# Fitting a nanobody to an FHA domain

An arginine sits on a strand of the target, an FHA domain-containing protein from a BOP clade plant, with its positive charge right beside a greasy leucine. The starting nanobody reached this strand through CDR3, while CDR1 and CDR2 met neighbouring residues. Every structure and binding outcome here is a computer prediction, not a measurement.

Target sequence: HGHPHTMLCGMVMCQYSQIGLEPLYVHRMSHYLFGRERRIADIPTDHPSCSKQHAVLQYRLVEKEQPDGMMSKQVRPYLMDLGSTNGTFINEDRIESHRYYELFERDNIKFGNSSREYVLLHENSTD

Starting nanobody: QVQLQESGGGLVQAGGSLRLSCAVSGSISSVINMDWYRQAPGKQRELVASLIRLKIPVYADSVKGRFTITRDNAKNTVYLQMNSLKPEDTAVYYCHADAESEGYRGTVEEYWGQGTQVTVSS

Predicted starting complex, target first:
């Protein structure tokens, strides 16, 4: 592939389609809007079951407790459904609208009734 | 840094209206989203309304059709117009912002106001 990988948190979002797996470049912005309306969406979902503004991905700076009890700052990807008609699904589970959900490597994301799958991978895992 | 100051809370009868204001100061150009949350006694804080990218309004189902979030760019102020208020709308309302981090490029940091009490009497 000639496409650059996402480096914000070492994660790359890849889109599965009927024609193959394609990486999405999600390292240049702090947030990405998913939706059917191409003029507004950063990542068009291109399916009539998806809302015009469906979900937002944000890279958030959070503090996490490590096993030794020390706190560290980490950049983590979070996904929020914007009140979509047909829902947002993480690993086949419909998520609650208007709540941020932390994403982890290999989480599978689907919007509405689209067969298009998005998977979150670490850059090293895709090679 | 972003600073948020709410105002406009108070006591109102059921069926009445109230408008909350959130004045935004500091690194205003870094703000991505402006939101209103609320927390009733004994309940978890919940999203009420958002202005995504300062343009796209989003509402919780419980307030849709009754509340309207708007922004006045000249005053750097976000409003929550609350109509047809119900006793269950009684809560502390918090202004919230997502903003670009200065120290960690490409990341979002959260900022909270101190909250304003809204009490809806029957």
């Amino acid at each position: 592939h000639g496409h650059p990988h996402t480096m914000l948190c070492g994660m790359v979002m890849c889109q599965y389609s009927q024609i193959g797996l394609e990486p999405l470049y999600v390292h240049r912005m702090s947030h990405y809007l998913f939706g059917r309306e191409r003029r507004i969406a950063d990542i068009p979902t291109d399916h009539p079951s998806c809302s015009k503004q469906h979900a937002v991905l944000q890279y958030r700076l959070v503090e996490k407790e490590q096993p030794d009890g020390m706190m560290s700052k980490q950049v983590r990807p979070y996904l929020m459904d914007l009140g979509s008609t047909n829902g947002t699904f993480i690993n086949e589970d419909r998520i609650e609208s208007h709540r941020y959900y932390e994403l982890f490597e290999r989480d599978n994301i689907k919007f509405g009734n689209s067969s298009r799958e998005y998977v979150l991978l670490h850059e090293n895992s895709t090679d | 840094q972003v600073q948020l100051q709410e105002s406009g809370g108070g006591l109102v009868q059921a069926g009445g209206s109230l408008r909350l204001s959130c004045a935004v100061s500091g690194s205003i150009s870094s703000v991505i989203n402006m939101d209103w949350y609320r927390q009733a006694p004994g309940k978890q804080r919940e999203l009420v309304a958002s202005l995504i990218r300062l343009k796209i309004p989003v509402y919780a189902d419980s307030v849709k059709g009754r509340f309207t979030i708007t922004r006045d760019n000249a005053k750097n102020t976000v409003y929550l117009q609350m109509n047809s208020l119900k006793p269950e709308d009684t809560a502390v309302y918090y202004c919230h912002a997502d903003a670009e981090s200065e120290g960690y490029r490409g990341t979002v940091e959260e900022y909270w106001g101190q909250g304003t009490q809204v009490t809806v009497s029957s």

Numbering runs sequentially along each chain rather than following an antibody scheme. Mutations are always in the nanobody, and each round was compared with the reference, the best design up to then.

## Round 1

R105P and G106Y, both in CDR3, made binding more likely by the model, and both were carried forward. The old residues had only grazed the target. P105 made no lasting contact, but Y106 packed against target R28 and M29, plausibly covering their long side chains with its ring.

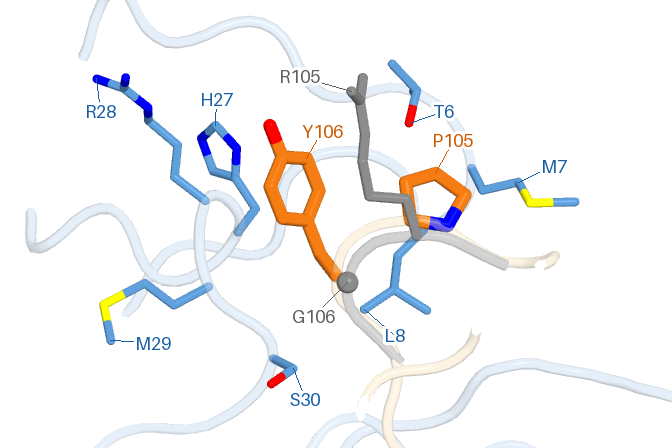
G106Y and R105P near target L8, R28 and M29, with old side chains gray, new ones orange and target residues blue. Only one of the repeated predictions is pictured each time, with dashes for its possible hydrogen bonds; the description keeps to bonds found in a majority of the models.

## Round 2

I56T in CDR2 with Y106V left the nanobody far less likely to bind, by the model. I56 had rested against target Q53, and Y106 against R28 and M29. Both replacements offered less packing surface, but no reliable pose emerged to show which mattered.

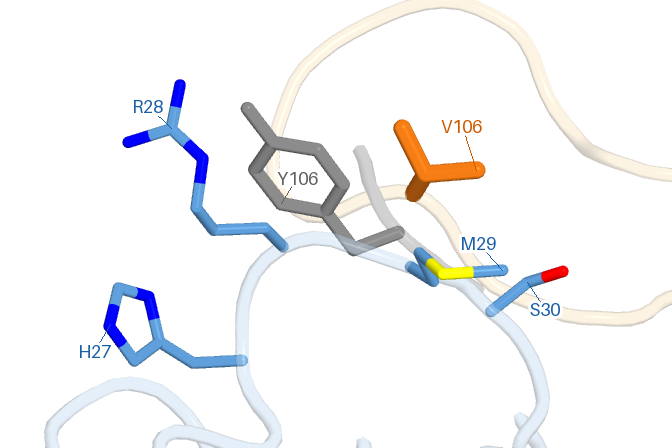
Y106V beside target R28 and M29.

## Round 3

With the CDR3 mutations D98E and T107S, predicted binding was about the same, so the reference stayed. The longer E98 kept the salt bridge to target R60 and added hydrogen bonds to target Q58 and Y100. S107 held onto target V75 but lost L61. Gains and losses may have cancelled, or both been minor.

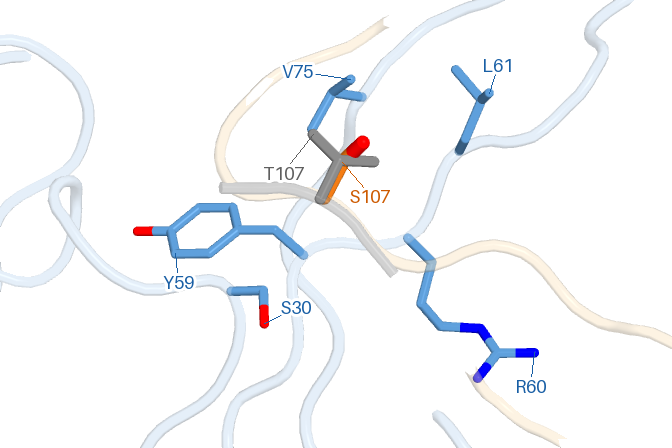
T107S near target L61 and V75.

## Round 4

R53N in CDR2 and E100N in CDR3 lowered the modelled likelihood of binding. N100 preserved the hydrogen bond to target S30. N53 still hydrogen-bonded to target H31, but lost the arginine's packing there, its bond to the I40 backbone and its salt bridge with D42. That made the short, neutral N53 the likelier cause.

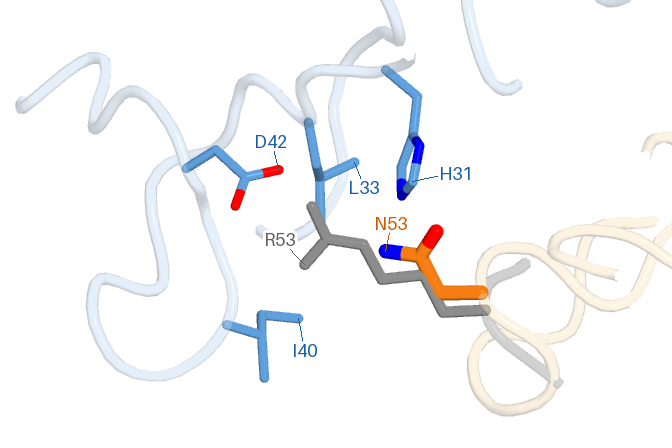
R53N among target H31, I40 and D42.

## Round 5

I32L in CDR1 and Y59K in CDR2 left the design about as likely to bind, by the model, and were not kept. Leucine packed against target H31 as isoleucine had. Where Y59 had only brushed target H98, K59 hydrogen-bonded to it through the backbone, which requires no particular side chain.

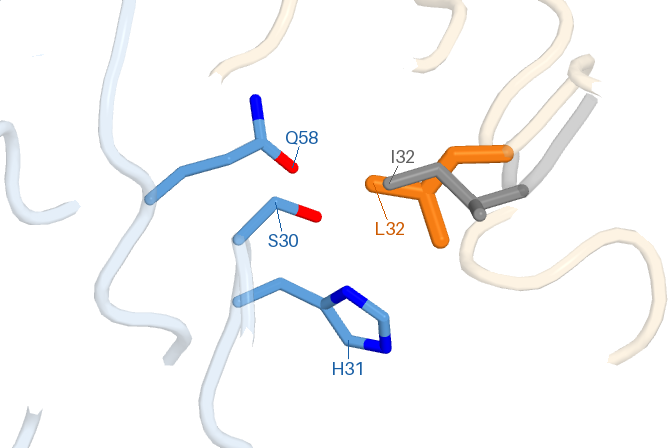
I32L next to target H31.

## Round 6

After D98Q and Y106G, the model found binding far less likely and gave no trustworthy pose. The pair removed the charge that met target R60 and the ring that lay against R28 and M29. Either loss could have contributed.

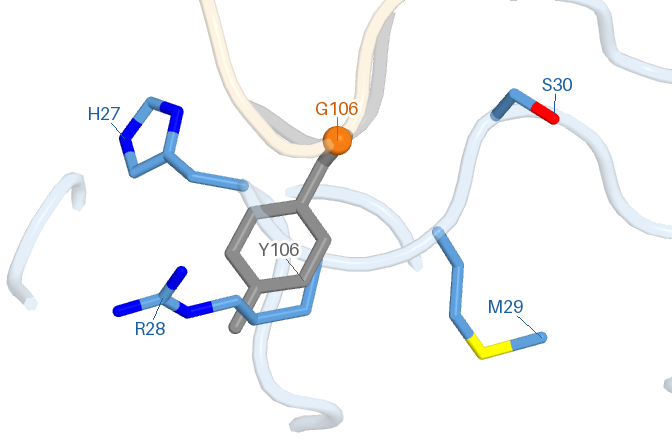
Y106G beside target R28 and M29.

## Round 7

Y59F with the CDR3 mutation Y104A was less likely to bind, by the model. F59 made a backbone hydrogen bond to target H98. Y104 had packed against target L61 and V75, whereas alanine scarcely reached V75, suggesting that a methyl group was too little for this hydrophobic patch.

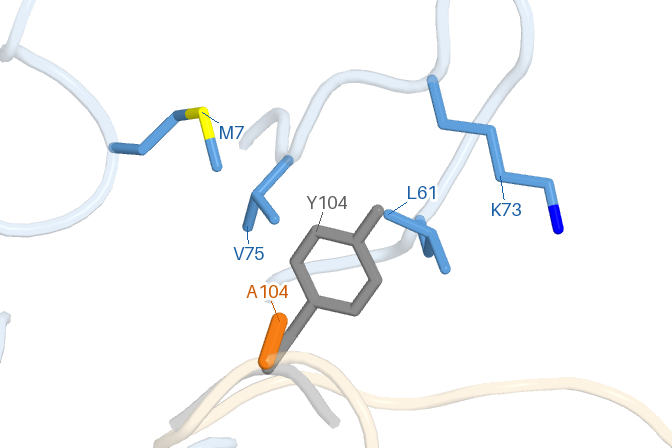
Y104A near target L61 and V75.

## Round 8

N33S in CDR1 and D98Q sharply reduced the predicted chance of binding. N33 had hydrogen-bonded to target Q58, and D98 had paired with R60. No dependable pose remained. D98Q had now appeared in two large setbacks, though never alone.

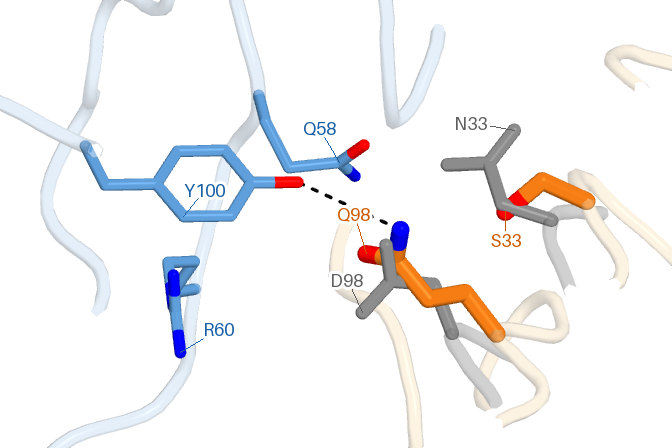
D98Q and N33S near target Q58, R60 and Y100.

## Round 9

D98A and V108L, both in CDR3, were together more likely to bind, by the model, and became part of the reference. A98 gave up the salt bridge to target R60, so that charge was not essential. Nanobody E110, already paired with R60, regained packing against it, and N33 gained a hydrogen bond to target Y100.

L108 kept valine's packing on target S30 and Q58 and its backbone hydrogen bonds with target Y59 and L61. Leucine may have filled the space better, but neither mutation was isolated.

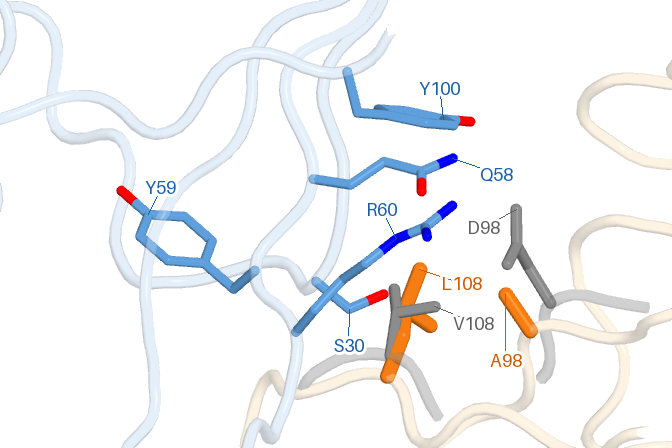
V108L and D98A near target S30, Q58, Y59 and R60.

## Round 10

I56Q and Y104F made binding much less likely in the model. The pose shifted: Q56 lay against target I40 and Q53 instead of L33 and Q53, and F104 lost the contact with L61 without finding a steady replacement. Putting a polar amide where isoleucine had met target L33 may have helped dislodge the nanobody.

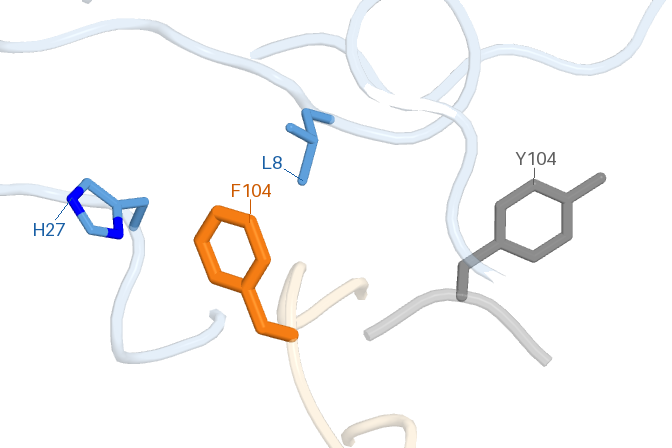
Y104F with target L8 and H27, the old nanobody overlaid on the new pose.

## Round 11

The model rated Y104F with T107I far less likely to bind. Y104 had touched target L61, and T107 had fitted against R60, L61 and V75. Isoleucine may have crowded that space, but without a reliable pose the effect of losing tyrosine's hydroxyl could not be excluded.

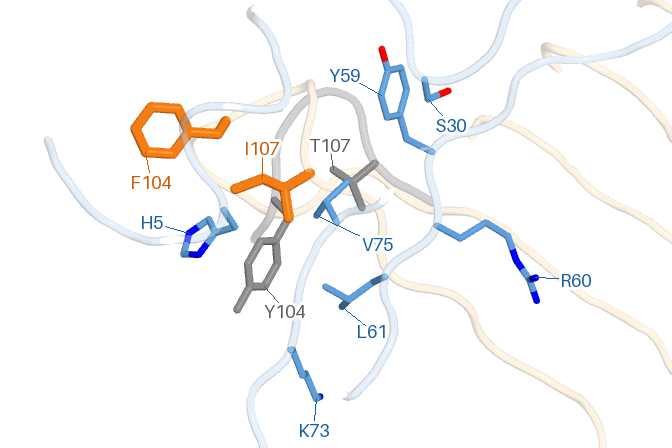
T107I and Y104F near target R60, L61 and V75.

## Round 12

A98I and T107W also brought a steep fall in the predicted likelihood of binding, with no convincing pose. A98 had barely reached target R60, while T107 had packed against it and its neighbours. Both mutations added bulk around that arginine, perhaps more than could fit.

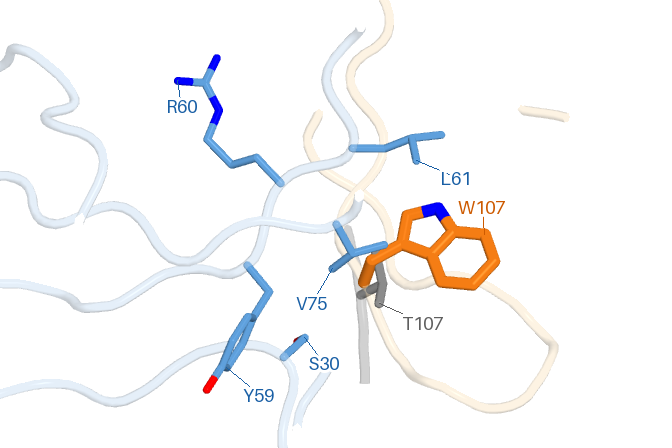
T107W beside target R60, L61 and V75.

## Round 13

With I56A and T107W, binding was again far less likely by the model. A56 traded packing on target L33 and Q53 for a backbone hydrogen bond to Q53. W107 lay against target Y59, L61 and V75, but the pose moved, separating nanobody I52 from target L82 and breaking the hydrogen bond from R53 to target H31. A large ring may have found contacts at the expense of the overall fit.

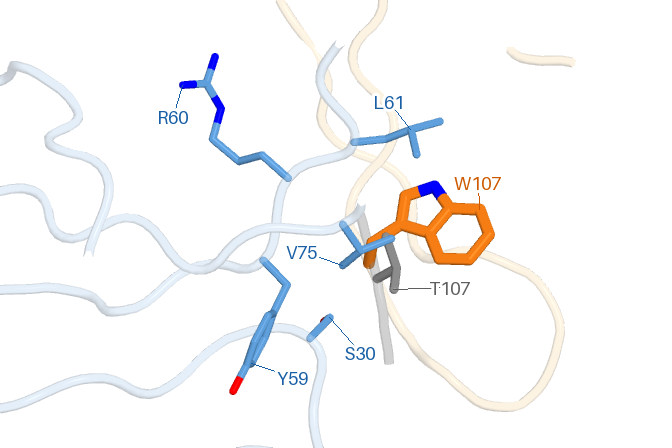
T107W against target Y59, L61 and V75.

## Round 14

Y104V and T107A raised the modelled likelihood of binding, giving a new reference. V104 still packed on target L61, while A107 retained V75 but let go of R60 and L61. Nanobody N33 also lost its hydrogen bond to target Y100. The contacts did not explain the gain, though compact side chains may have let CDR3 settle more easily.

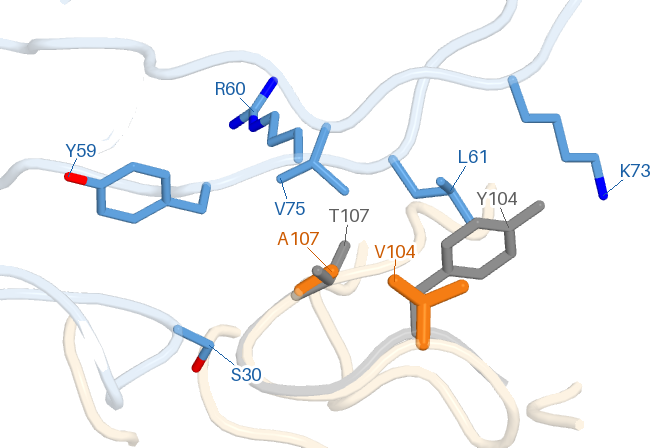
T107A and Y104V near target L61 and V75.

## Round 15

N33L and the CDR2 mutation V58I left the design less likely to bind, by the model. Position 33 only skimmed target Q58 and Y100 before and after, and I58 packed on target L82 as valine had. These contacts offered no explanation for the decline.

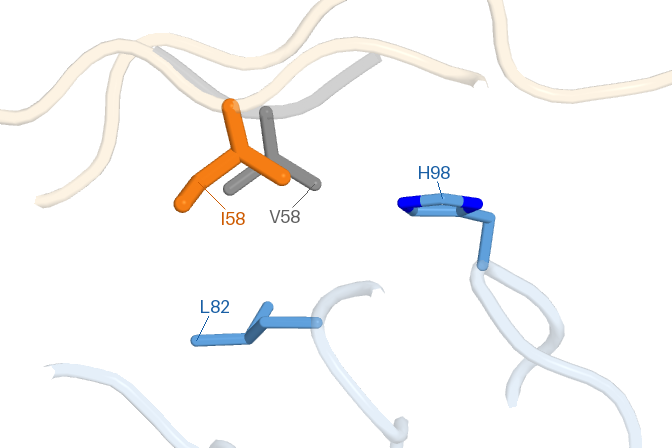
V58I near target L82 and H98.

## Round 16

R53H with E109H in CDR3 made predicted binding far less likely, and no credible pose was found. R53 had engaged target H31 and D42, and E109 had packed on L61. Histidine, shorter and mostly neutral, was probably a poor substitute for arginine opposite D42, though E109H may have shared the blame.

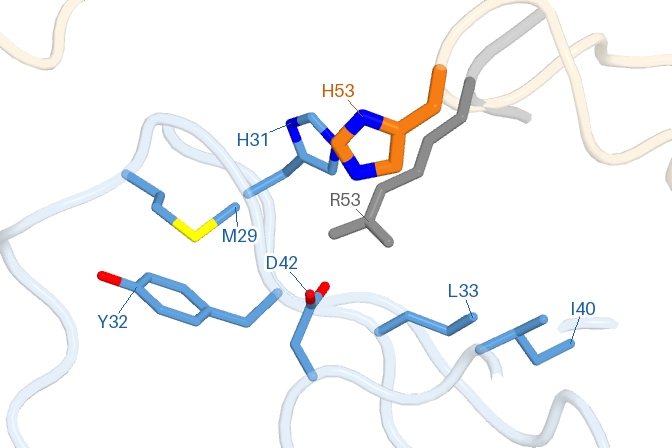
R53H near target H31 and D42.

## The resulting design

The best design came from round 14 and carried D98A, Y104V, R105P, G106Y, T107A and V108L, all in CDR3. By the model, it was far more likely to bind than the starting nanobody, and its interface was predicted with confidence.

Final nanobody: QVQLQESGGGLVQAGGSLRLSCAVSGSISSVINMDWYRQAPGKQRELVASLIRLKIPVYADSVKGRFTITRDNAKNTVYLQMNSLKPEDTAVYYCHAAAESEGVPYALEEYWGQGTQVTVSS

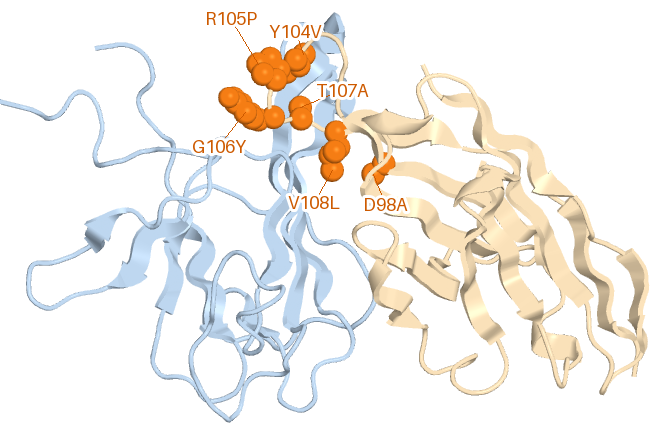
The final complex, with the target pale blue, the nanobody pale orange and side chains that differ from the start as orange spheres.

## What this target wants

The predictions favored a CDR3 that pairs backbone to backbone with target Y59 and L61, through a leucine at nanobody position 108. Around it, they favored valine at 104 against target L61, a small residue at 107 against V75, and tyrosine at 106, after P105, against R28 and M29. Nanobody E110 supplied a negative charge for target R60, and alanine sufficed at 98.

Outside CDR3, they favored a long, positive R53 reaching target H31 and D42, isoleucine at 56 against target Q53, and aliphatic I52 and V58 against target L82. Nanobody positions 32 and 59 appeared more tolerant.

The predictions argued against isoleucine or tryptophan at 107, phenylalanine or alanine at 104, glutamine at 98, and the tested replacements of N33, R53, I56 and Y106. Because mutations always came in pairs, these single-position preferences remain inferences.